# Reading a minibinder's interface with BssR, mutation by mutation

The surface this binder covers on BssR, a biofilm regulator from Enterobacteriaceae, consists of helices and an adjoining loop, and it mixes hydrophobic, polar and charged side chains. The 77-residue minibinder meets it mainly through its first two helices. All structures and binding changes here are computational predictions, not observations.

Target sequence: MPGRHKQDLVQKMIAAQSELQRYLILHKAKGYMADSDSAQLREILFGLCSTLREQFPLFRSILTQEEVMAFQEGTGALTTAALCLMGGKHDCPRFVAVDTAKLEQNLKIVQRATGYLTRNHTVQDA

Starting binder sequence: SARDLLSVINEKLEDGAKEGGTITLKEAKQILVLIQLQIDTYGALENPDPEIMAAFKAYEKEAKRVIELIKEWLRRQ

Here is the predicted structure of the unmutated complex.
């Protein structure tokens, strides 16, 4: 069912958004994040992008142009966030390699996208 | 923001190529999937506004260059 795939993916995007938001809250409080925390979030974001690639074609035909752009912007921002977290294989500092300003910028983009996707389509009421 | 994504990818690849390559084979394949997803998603738009079309064409041009860099890197692994 195309609508179910769409809803499942939007819920996964919201979950990833929440993990990114939590990461940034902890970073602000501590001033750093462990490499393992960054790697864990990165894997969540990459996993979501792989799921999107598999599932987006299954429901693309029922999307409006604005919904396609919301998916594009949201997943693009989550992907950018994941790439900002790819510091662990370089000689970059473990605790200062993360560009939190760019992560915050992309979190705002994701929030706008998921907000749009939950508000402007036929909402699946309980 | 699509331009930001490719810029970040390009920086990661250039850093990896210069100093003992730090991206893994798995990560390089993941990046290729992500780039192609973005290209396919833009390509699925019907009658996009001229501003969106211009952004897509700029993204696609740079994305093709980045794809070739990743493929060459993968061939060397």
């Amino acid at each position: 069912m195309p609508g179910r795939h769409k809803q499942d993916l939007v819920q996964k995007m919201i979950a990833a958004q929440s993990e990114l938001q939590r990461y940034l809250i902890l970073h602000k409080a501590k001033g750093y994040m462990a490499d393992s925390d960054s790697a864990q979030l990165r894997e969540i974001l990459f996993g979501l992008c792989s799921t999107l690639r598999e599932q987006f074609p299954l429901f693309r035909s029922i999307l409006t142009q604005e919904e396609v752009m919301a998916f594009q912007e949201g997943t693009g921002a989550l992907t950018t966030a994941a790439l900002c977290l790819m510091g662990g294989k370089h000689d970059c500092p473990r605790f200062v390699a993360v560009d939190t300003a760019k992560l915050e910028q992309n979190l705002k983009i994701v929030q706008r996208a998921t907000g749009y996707l939950t508000r402007n389509h036929t909402v699946q009421d309980a | 923001s699509a331009r930001d994504l490719l810029s970040v990818i390009n920086e990661k690849l250039e850093d990896g190529a210069k100093e003992g390559g730090t991206i893994t084979l798995k990560e390089a394949k993941q990046i290729l999937v992500l780039i192609q997803l973005q290209i396919d998603t833009y390509g699925a738009l019907e009658n996009p506004d001229p501003e969106i079309m211009a952004a897509f064409k700029a993204y696609e041009k740079e994305a093709k260059r980045v794809i070739e860099l990743i493929k060459e890197w993968l061939r060397r692994q």

Every mutation is in the binder. Each variant is made from, and compared with, the working design, meaning the best design so far.

## 1. p.Gln38Thr

Is p.Gln38Thr expected to increase the binder's affinity for the target?

Prediction: No; little change is expected, and the starting design stays. In the binder's second helix, Gln38 hydrogen-bonds to target Gln72, which the shorter threonine hardly reaches. That bond appears dispensable.

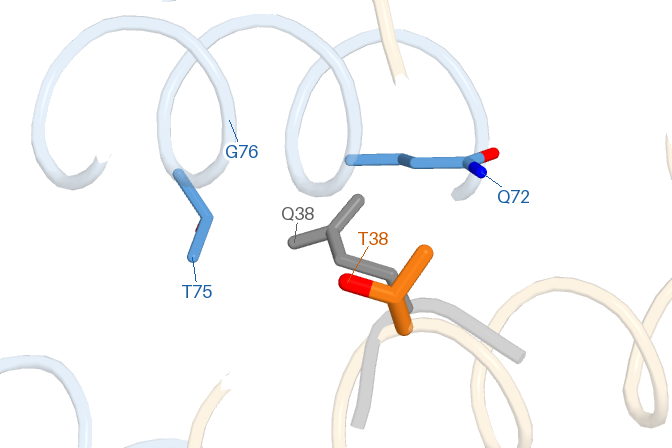
The p.Gln38Thr site with target Gln72, Thr75 and Gly76, showing the old side chain in gray, the new one in orange and target residues in blue. Only one of the repeated predictions is pictured each time, with dashes for its possible hydrogen bonds; some don't hold up in repeat predictions, and the text doesn't count them.

## 2. p.Asp40Glu

Does p.Asp40Glu sacrifice binding strength?

Prediction: No, modelled strength improves, and this becomes the working design. Binder Asp40, in the second helix, has no steady target contact. Glutamate lies against target Arg53 and forms a salt bridge with it, while binder Gln36 also gains contact with that arginine. The extra methylene probably brings the negative charge within reach.

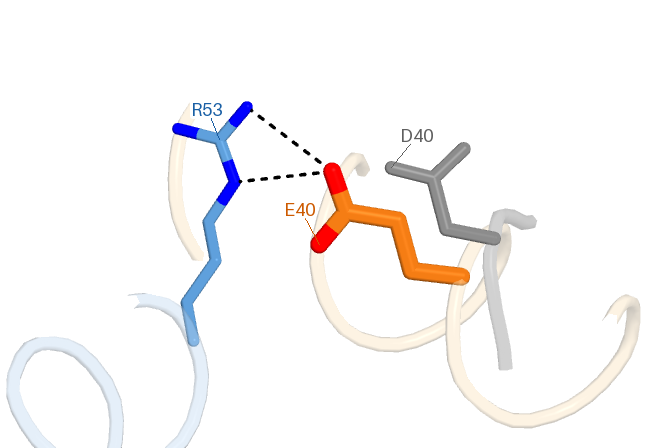
The p.Asp40Glu site with target Arg53.

## 3. p.Thr41Phe

Does the p.Thr41Phe variant hold on to the target more tightly?

Prediction: Seemingly not; its predicted grip loosens, and it is set aside. Binder Thr41, in the second helix, rests against target Phe56 and Gln72. Phenylalanine also reaches target Phe71 and Thr75, but binder Lys12, Gln38 and Glu46 lose contacts with target Met86, Thr75 and Gln65, respectively. The bulky ring may disturb how the whole binder sits.

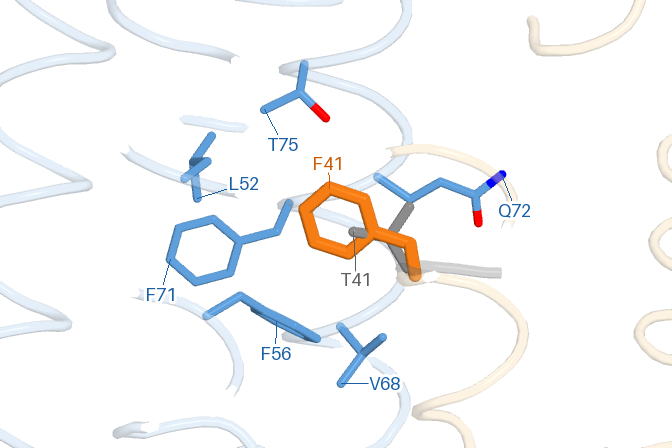
The p.Thr41Phe site with target Leu52, Phe56, Val68, Phe71, Gln72 and Thr75.

## 4. p.Leu34Ser

Is p.Leu34Ser expected to raise affinity?

Prediction: Yes, an increase is expected, and the mutation joins the working design. Binder Leu34, midway along the second helix, touches target Phe46, Cys49, Thr79 and Leu83; serine keeps only Thr79. The contacts do not explain the gain, though a smaller residue might let the helix settle more comfortably.

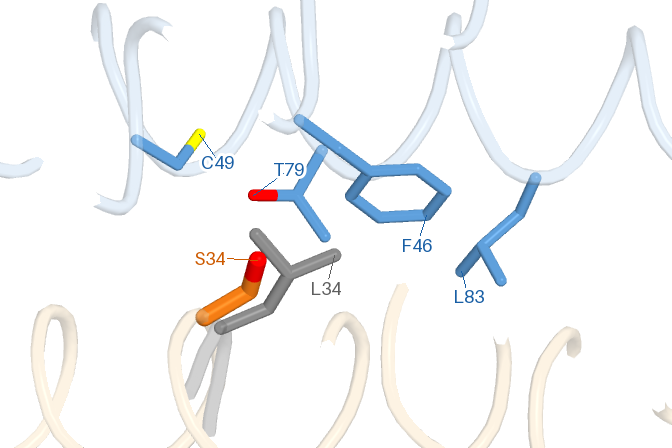
The p.Leu34Ser site with target Phe46, Cys49, Thr79 and Leu83.

## 5. p.Val33Tyr

Does p.Val33Tyr cost binding strength?

Prediction: Yes, a great deal in the model, so valine stays. Binder Val33, in the second helix, sits against target Ser50. Tyrosine keeps that contact and adds target Arg53. Its ring might crowd the arginine that binder Glu40 pairs with, but the contacts alone do not account for so large a loss.

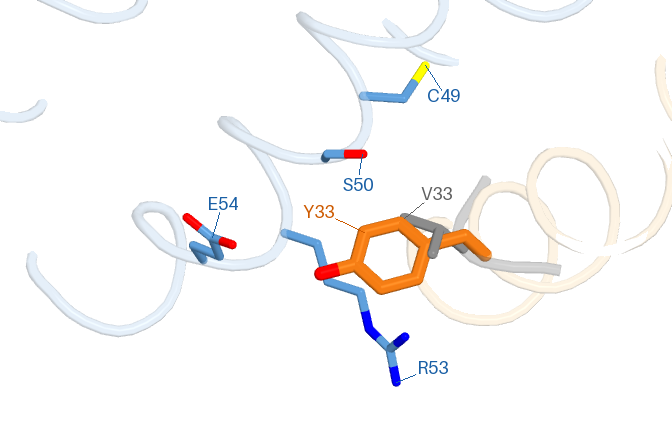
The p.Val33Tyr site with target Cys49, Ser50, Arg53 and Glu54.

## 6. p.Gln30Glu

Does the p.Gln30Glu variant grip the target more tightly?

Prediction: Seemingly not; its computed grip is far looser, and it is dropped. Binder Gln30, in the second helix, lies on target Phe46 and hydrogen-bonds to target Glu43. Glutamate keeps the Phe46 contact but loses the bond, and it puts a negative charge near Glu43, making repulsion a likely cause. Elsewhere, binder Ala44 gains target Val68 and binder Leu5 loses target Leu83.

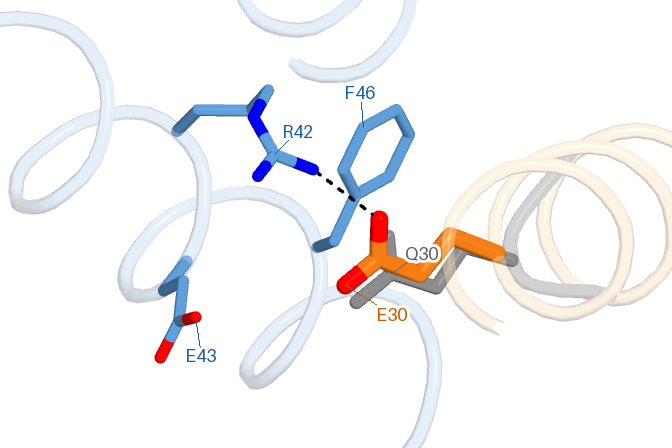
The p.Gln30Glu site with target Arg42, Glu43 and Phe46.

## 7. p.Glu27Gln + p.Leu37Glu + p.Thr41Asn

Is p.Glu27Gln + p.Leu37Glu + p.Thr41Asn expected to increase affinity?

Prediction: No; a large decrease is expected, and none is kept. All three sit in the binder's second helix. Glu27 forms a salt bridge with target Arg42 and touches Met86; Leu37 lies among target Cys49, Leu52, Arg53 and Thr75; Thr41 meets target Phe56 and Gln72. The variant cannot be placed reliably on the target. Burying a charge at position 37 could be costly, but this combination cannot single out a cause.

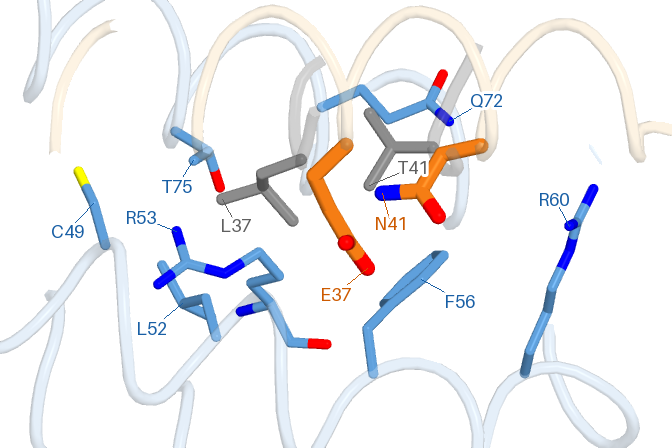
The p.Leu37Glu and p.Thr41Asn sites with target Cys49, Leu52, Arg53, Phe56, Arg60, Gln72 and Thr75.

## 8. p.Asp4Glu

Does p.Asp4Glu sacrifice binding strength?

Prediction: No, predicted strength is about the same, and the working design stands. Neither acid makes steady contact with the target from this spot in the binder's first helix, so the added length presumably has nothing to engage.

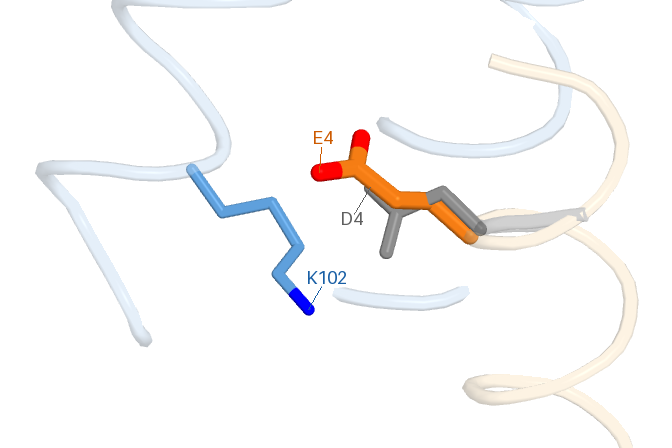
The p.Asp4Glu site with target Lys102.

## 9. p.Ser34Asp + p.Glu40His + p.Glu46Gln

Does the p.Ser34Asp + p.Glu40His + p.Glu46Gln variant hold on more tightly?

Prediction: Seemingly not; its modelled grip loosens greatly, and it is discarded. Beforehand, binder Ser34 touches target Thr79, binder Glu40 pairs with target Arg53, and binder Glu46, in the loop after the second helix, meets target Gln65. Afterward, no dependable binding arrangement emerges. A charge near a largely nonpolar patch and the removal of a salt-bridging acid are both plausible causes, but neither is tested alone.

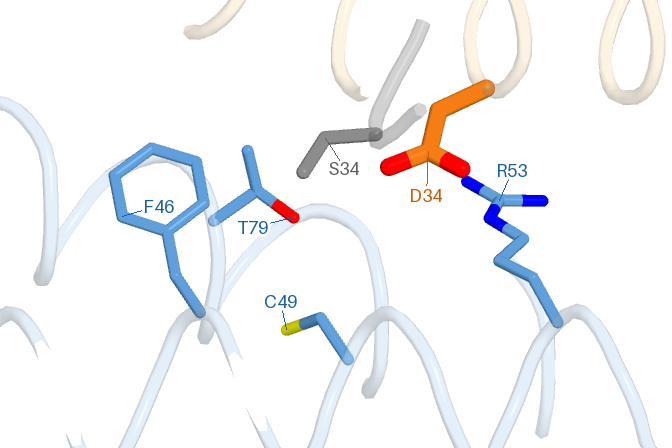
The p.Ser34Asp site with target Phe46, Cys49, Arg53 and Thr79.

## 10. p.Thr41Asn

Is p.Thr41Asn by itself expected to increase affinity?

Prediction: No; a large decrease is expected, so threonine remains. With asparagine replacing the binder residue that meets target Phe56 and Gln72, the complex has no convincing modelled arrangement. Asparagine is more polar and lacks threonine's methyl group, which may suit Phe56 poorly. This mutation could be enough to explain variant 7, leaving that variant's other mutations unjudged.

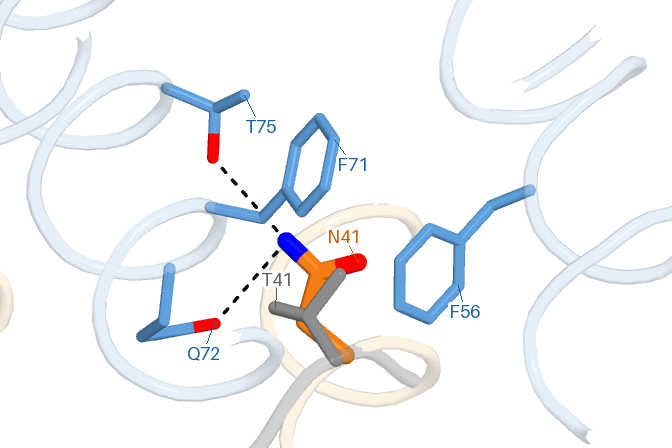
The p.Thr41Asn site with target Phe56, Phe71, Gln72 and Thr75.

## 11. p.Glu46Pro

Does p.Glu46Pro give up binding strength?

Prediction: Yes, computed strength falls, and the mutation is left behind. Proline still touches target Gln65, but the backbone hydrogen bond made by binder Glu46 disappears, as does binder Val8's contact with target Lys102. Proline has no backbone amide hydrogen and restricts the loop's shape, either of which could matter.

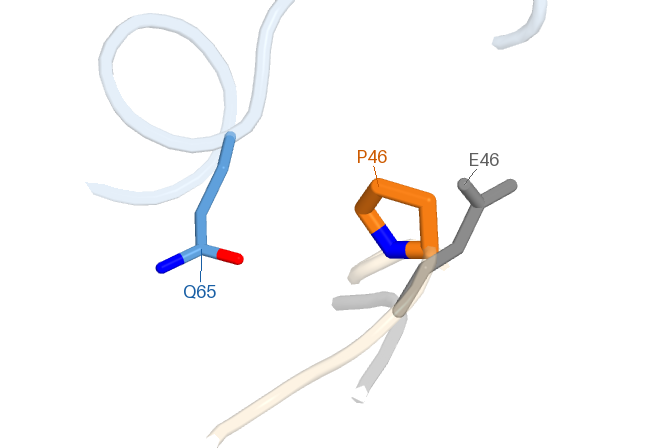
The p.Glu46Pro site with target Gln65.

## 12. p.Asp4Asn + p.Glu27Asp + p.Ile31Ala

Does the p.Asp4Asn + p.Glu27Asp + p.Ile31Ala variant hold the target more tightly?

Prediction: Seemingly yes, by a large predicted margin, and it becomes the working design. Binder position 4 still has no steady contact. Binder Asp27 keeps target Met86 but loses the salt bridge to Arg42, and binder Ala31 only grazes target Leu83 and Met86, where isoleucine made firm contact.

Meanwhile, binder loop residue Thr22 gains contact with target Gly87 and a hydrogen bond to the Gly88 backbone, and binder Gln36 hydrogen-bonds to target Arg53. Binder Leu5 and Ile9 lose their hold on target Leu83, and binder Val8 on target Lys102. Smaller side chains may let the binder reseat against the target's loop, though no single mutation can take the credit.

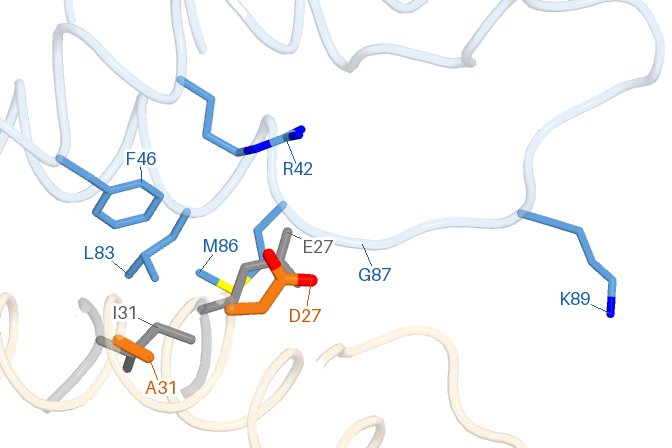
The p.Glu27Asp and p.Ile31Ala sites with target Arg42, Phe46, Leu83, Met86, Gly87 and Lys89.

## 13. p.Leu37Trp

Is p.Leu37Trp expected to raise affinity?

Prediction: No; a decrease is expected, and leucine stays. Binder Leu37 nestles against target Cys49, Leu52 and Arg53. Tryptophan trades Cys49 for target Phe56 and Thr75. The binder's first helix gains contacts, but binder Gln30 and Gln38 lose hydrogen bonds to target Glu43 and Thr75, and binder Val33 leaves target Ser50. The large ring probably displaces the second helix.

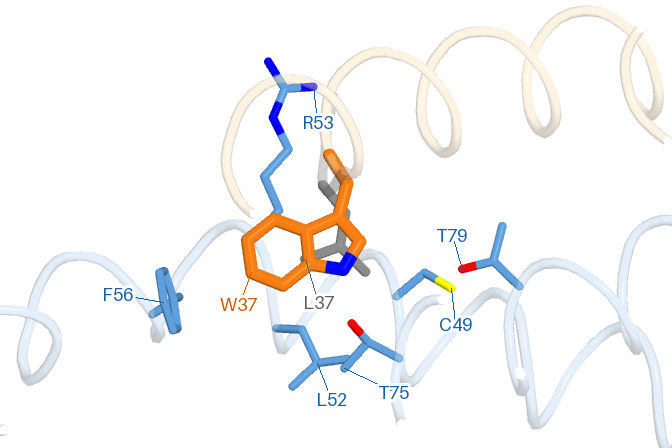
The p.Leu37Trp site with target Cys49, Leu52, Arg53, Phe56, Thr75 and Thr79.

## 14. p.Gln30His

Does p.Gln30His sacrifice binding strength?

Prediction: No, modelled strength is preserved, though without a gain glutamine stays. Histidine keeps the contact with target Phe46 and loses the hydrogen bond to target Glu43. Binder Asp27 gains a salt bridge to target Arg42, and binder Thr22 and Ser34 pick up target Lys89 and Thr79. Since this bond can be spared, glutamate's charge is the likelier problem in variant 6.

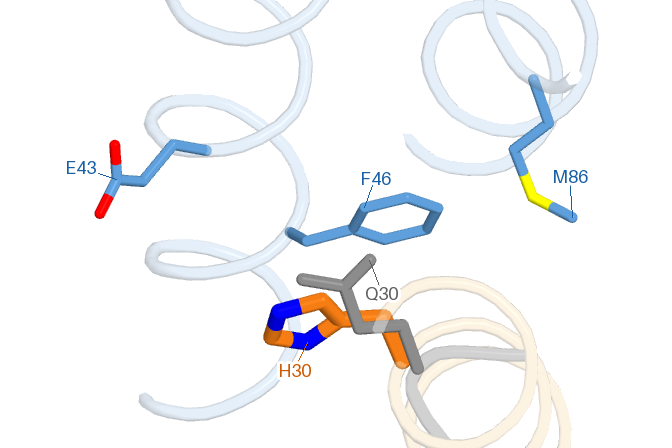
The p.Gln30His site with target Glu43, Phe46 and Met86.

## 15. p.Ile9Arg

Does the p.Ile9Arg variant cling more tightly to the target?

Prediction: Seemingly not; its predicted grip is far weaker, and it is dropped. Binder Ile9, in the first helix, only brushes target Leu83, yet the arginine variant cannot be positioned with confidence. So light a contact does not explain the loss. A long, charged side chain may fit poorly beside Leu83 or disrupt the binder's own packing.

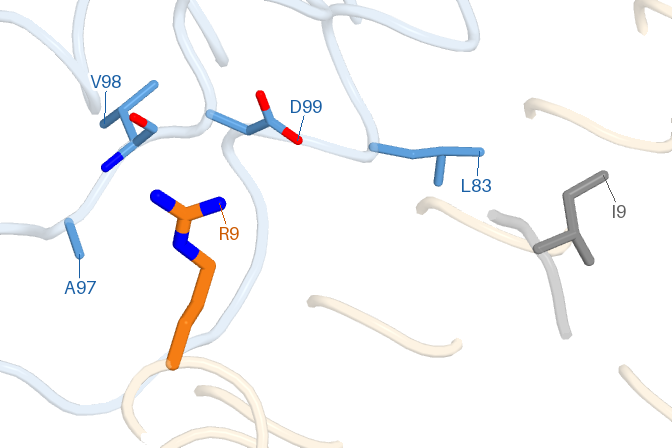
The p.Ile9Arg variant laid onto the working design's pose, with target Leu83, Ala97, Val98 and Asp99.

## 16. p.Ile9Met + p.Lys26Arg + p.Ser34Thr

Is p.Ile9Met + p.Lys26Arg + p.Ser34Thr expected to increase affinity?

Prediction: No; little change is expected, and the working design stands. Binder Met9 skims target Leu83 as isoleucine does, and binder Arg26, in the second helix, preserves lysine's salt bridge with target Glu43. Binder Thr34 firms up serine's now faint contacts with target Phe46, Cys49 and Thr79, and the first helix gains target Cys84 and Lys102. These conservative changes seem tolerated together, although opposing effects could cancel.

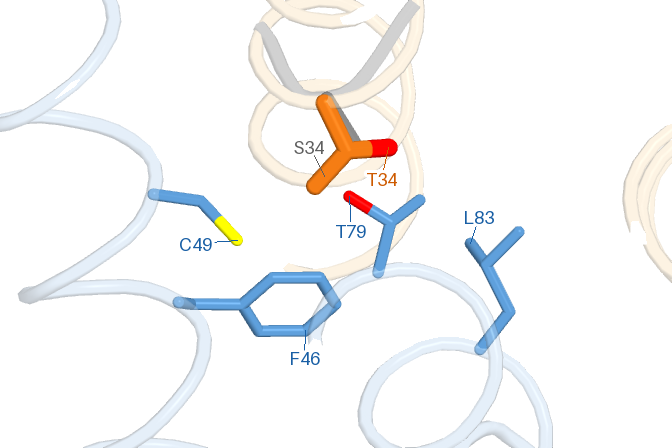
The p.Ser34Thr site with target Phe46, Cys49, Thr79 and Leu83.

## 17. p.Thr22Ser

Does p.Thr22Ser cost binding strength?

Prediction: No, computed strength holds about steady, and threonine is retained. Binder Thr22 lies against target Gly87 and Gly88 and hydrogen-bonds to the Gly88 backbone; serine makes only glancing contact. These loop contacts are therefore unlikely to explain variant 12's gain by themselves.

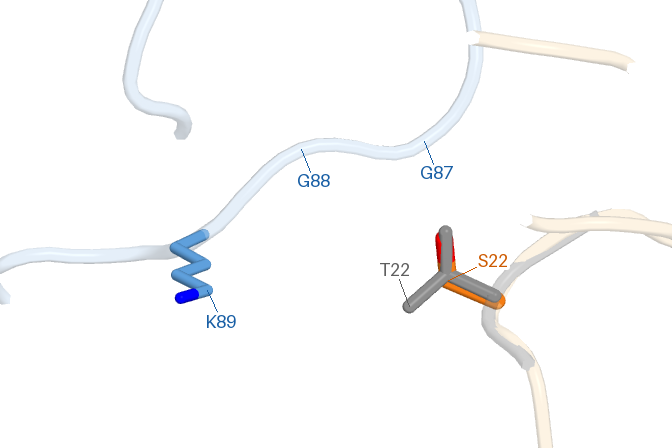
The p.Thr22Ser site with target Gly87, Gly88 and Lys89.

## 18. p.Ile9Leu + p.Thr41Ile + p.Leu45Val

Does the p.Ile9Leu + p.Thr41Ile + p.Leu45Val variant hold on more tightly?

Prediction: Seemingly not; its modelled grip stays similar, and it is not adopted. Binder Leu9 sits more firmly on target Leu83, and binder Ile41 adds target Leu52 and Thr75 to Phe56 and Gln72. In the binder's loop, Val45 keeps target Met69 and Gln72 but loses Val68. The first helix gains contacts, while binder Gln38 loses a hydrogen bond to target Thr79. Isoleucine is beta-branched like threonine, which may be why position 41 accepts it in this combination.

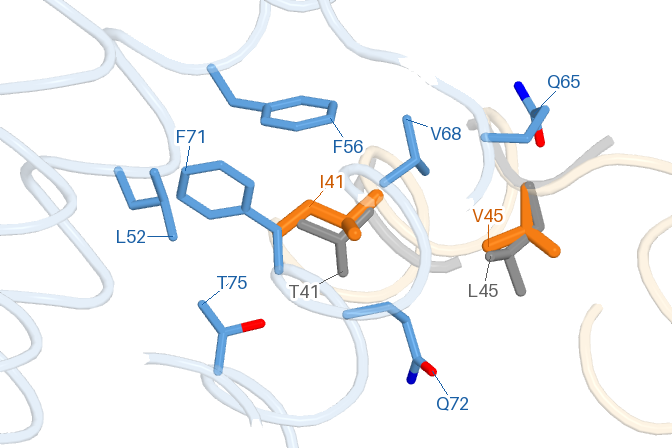
The p.Thr41Ile and p.Leu45Val sites with target Leu52, Phe56, Gln65, Val68, Phe71, Gln72 and Thr75.

## The resulting design

The best design is variant 12, carrying p.Asp4Asn + p.Glu27Asp + p.Ile31Ala + p.Leu34Ser + p.Asp40Glu. It is predicted to bind far better than the starting design, and its interface is modelled with confidence.

Final binder sequence: SARNLLSVINEKLEDGAKEGGTITLKDAKQALVSIQLQIETYGALENPDPEIMAAFKAYEKEAKRVIELIKEWLRRQ

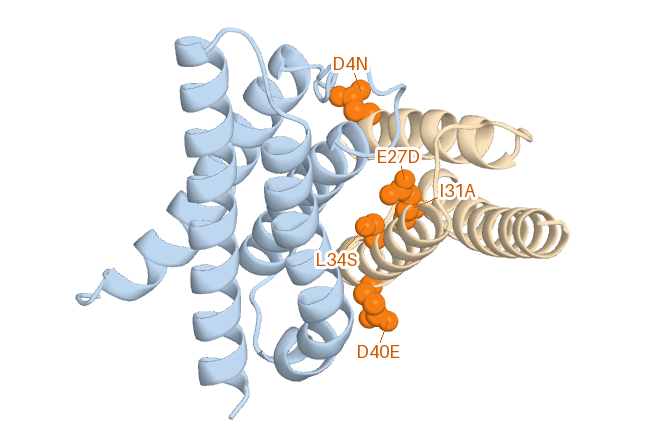
The whole final complex, with the target in pale blue, the binder in pale orange and side chains that differ from the start as orange spheres.

## What BssR wants from a binder

The predictions favor an interface carried by the binder's second helix, with modest side chains at its center: valine at 33 against target Ser50 and Arg53, leucine at 37 against Cys49, Leu52 and Arg53, and threonine or perhaps isoleucine at 41 against Phe56 and Gln72. Serine is preferred to leucine at binder position 34. Alanine at 31 and aspartate at 27 are supported only together with Asn4.

Around this center, the predictions favor complementary charges. Binder Glu40 reaches target arginines, pairing first with Arg53 and, in the final model, with Arg60. Near target Glu43, the binder does well with lysine or arginine at 26 and glutamine or histidine at 30. Binder position 9, beside target Leu83, appears to need a hydrophobic residue.

In the binder, the predictions argue against large aromatics at 33, 37 and 41, asparagine at 41, glutamate at 30, arginine at 9 and proline at 46. On this surface they reward fit and compatible charge more than added contact.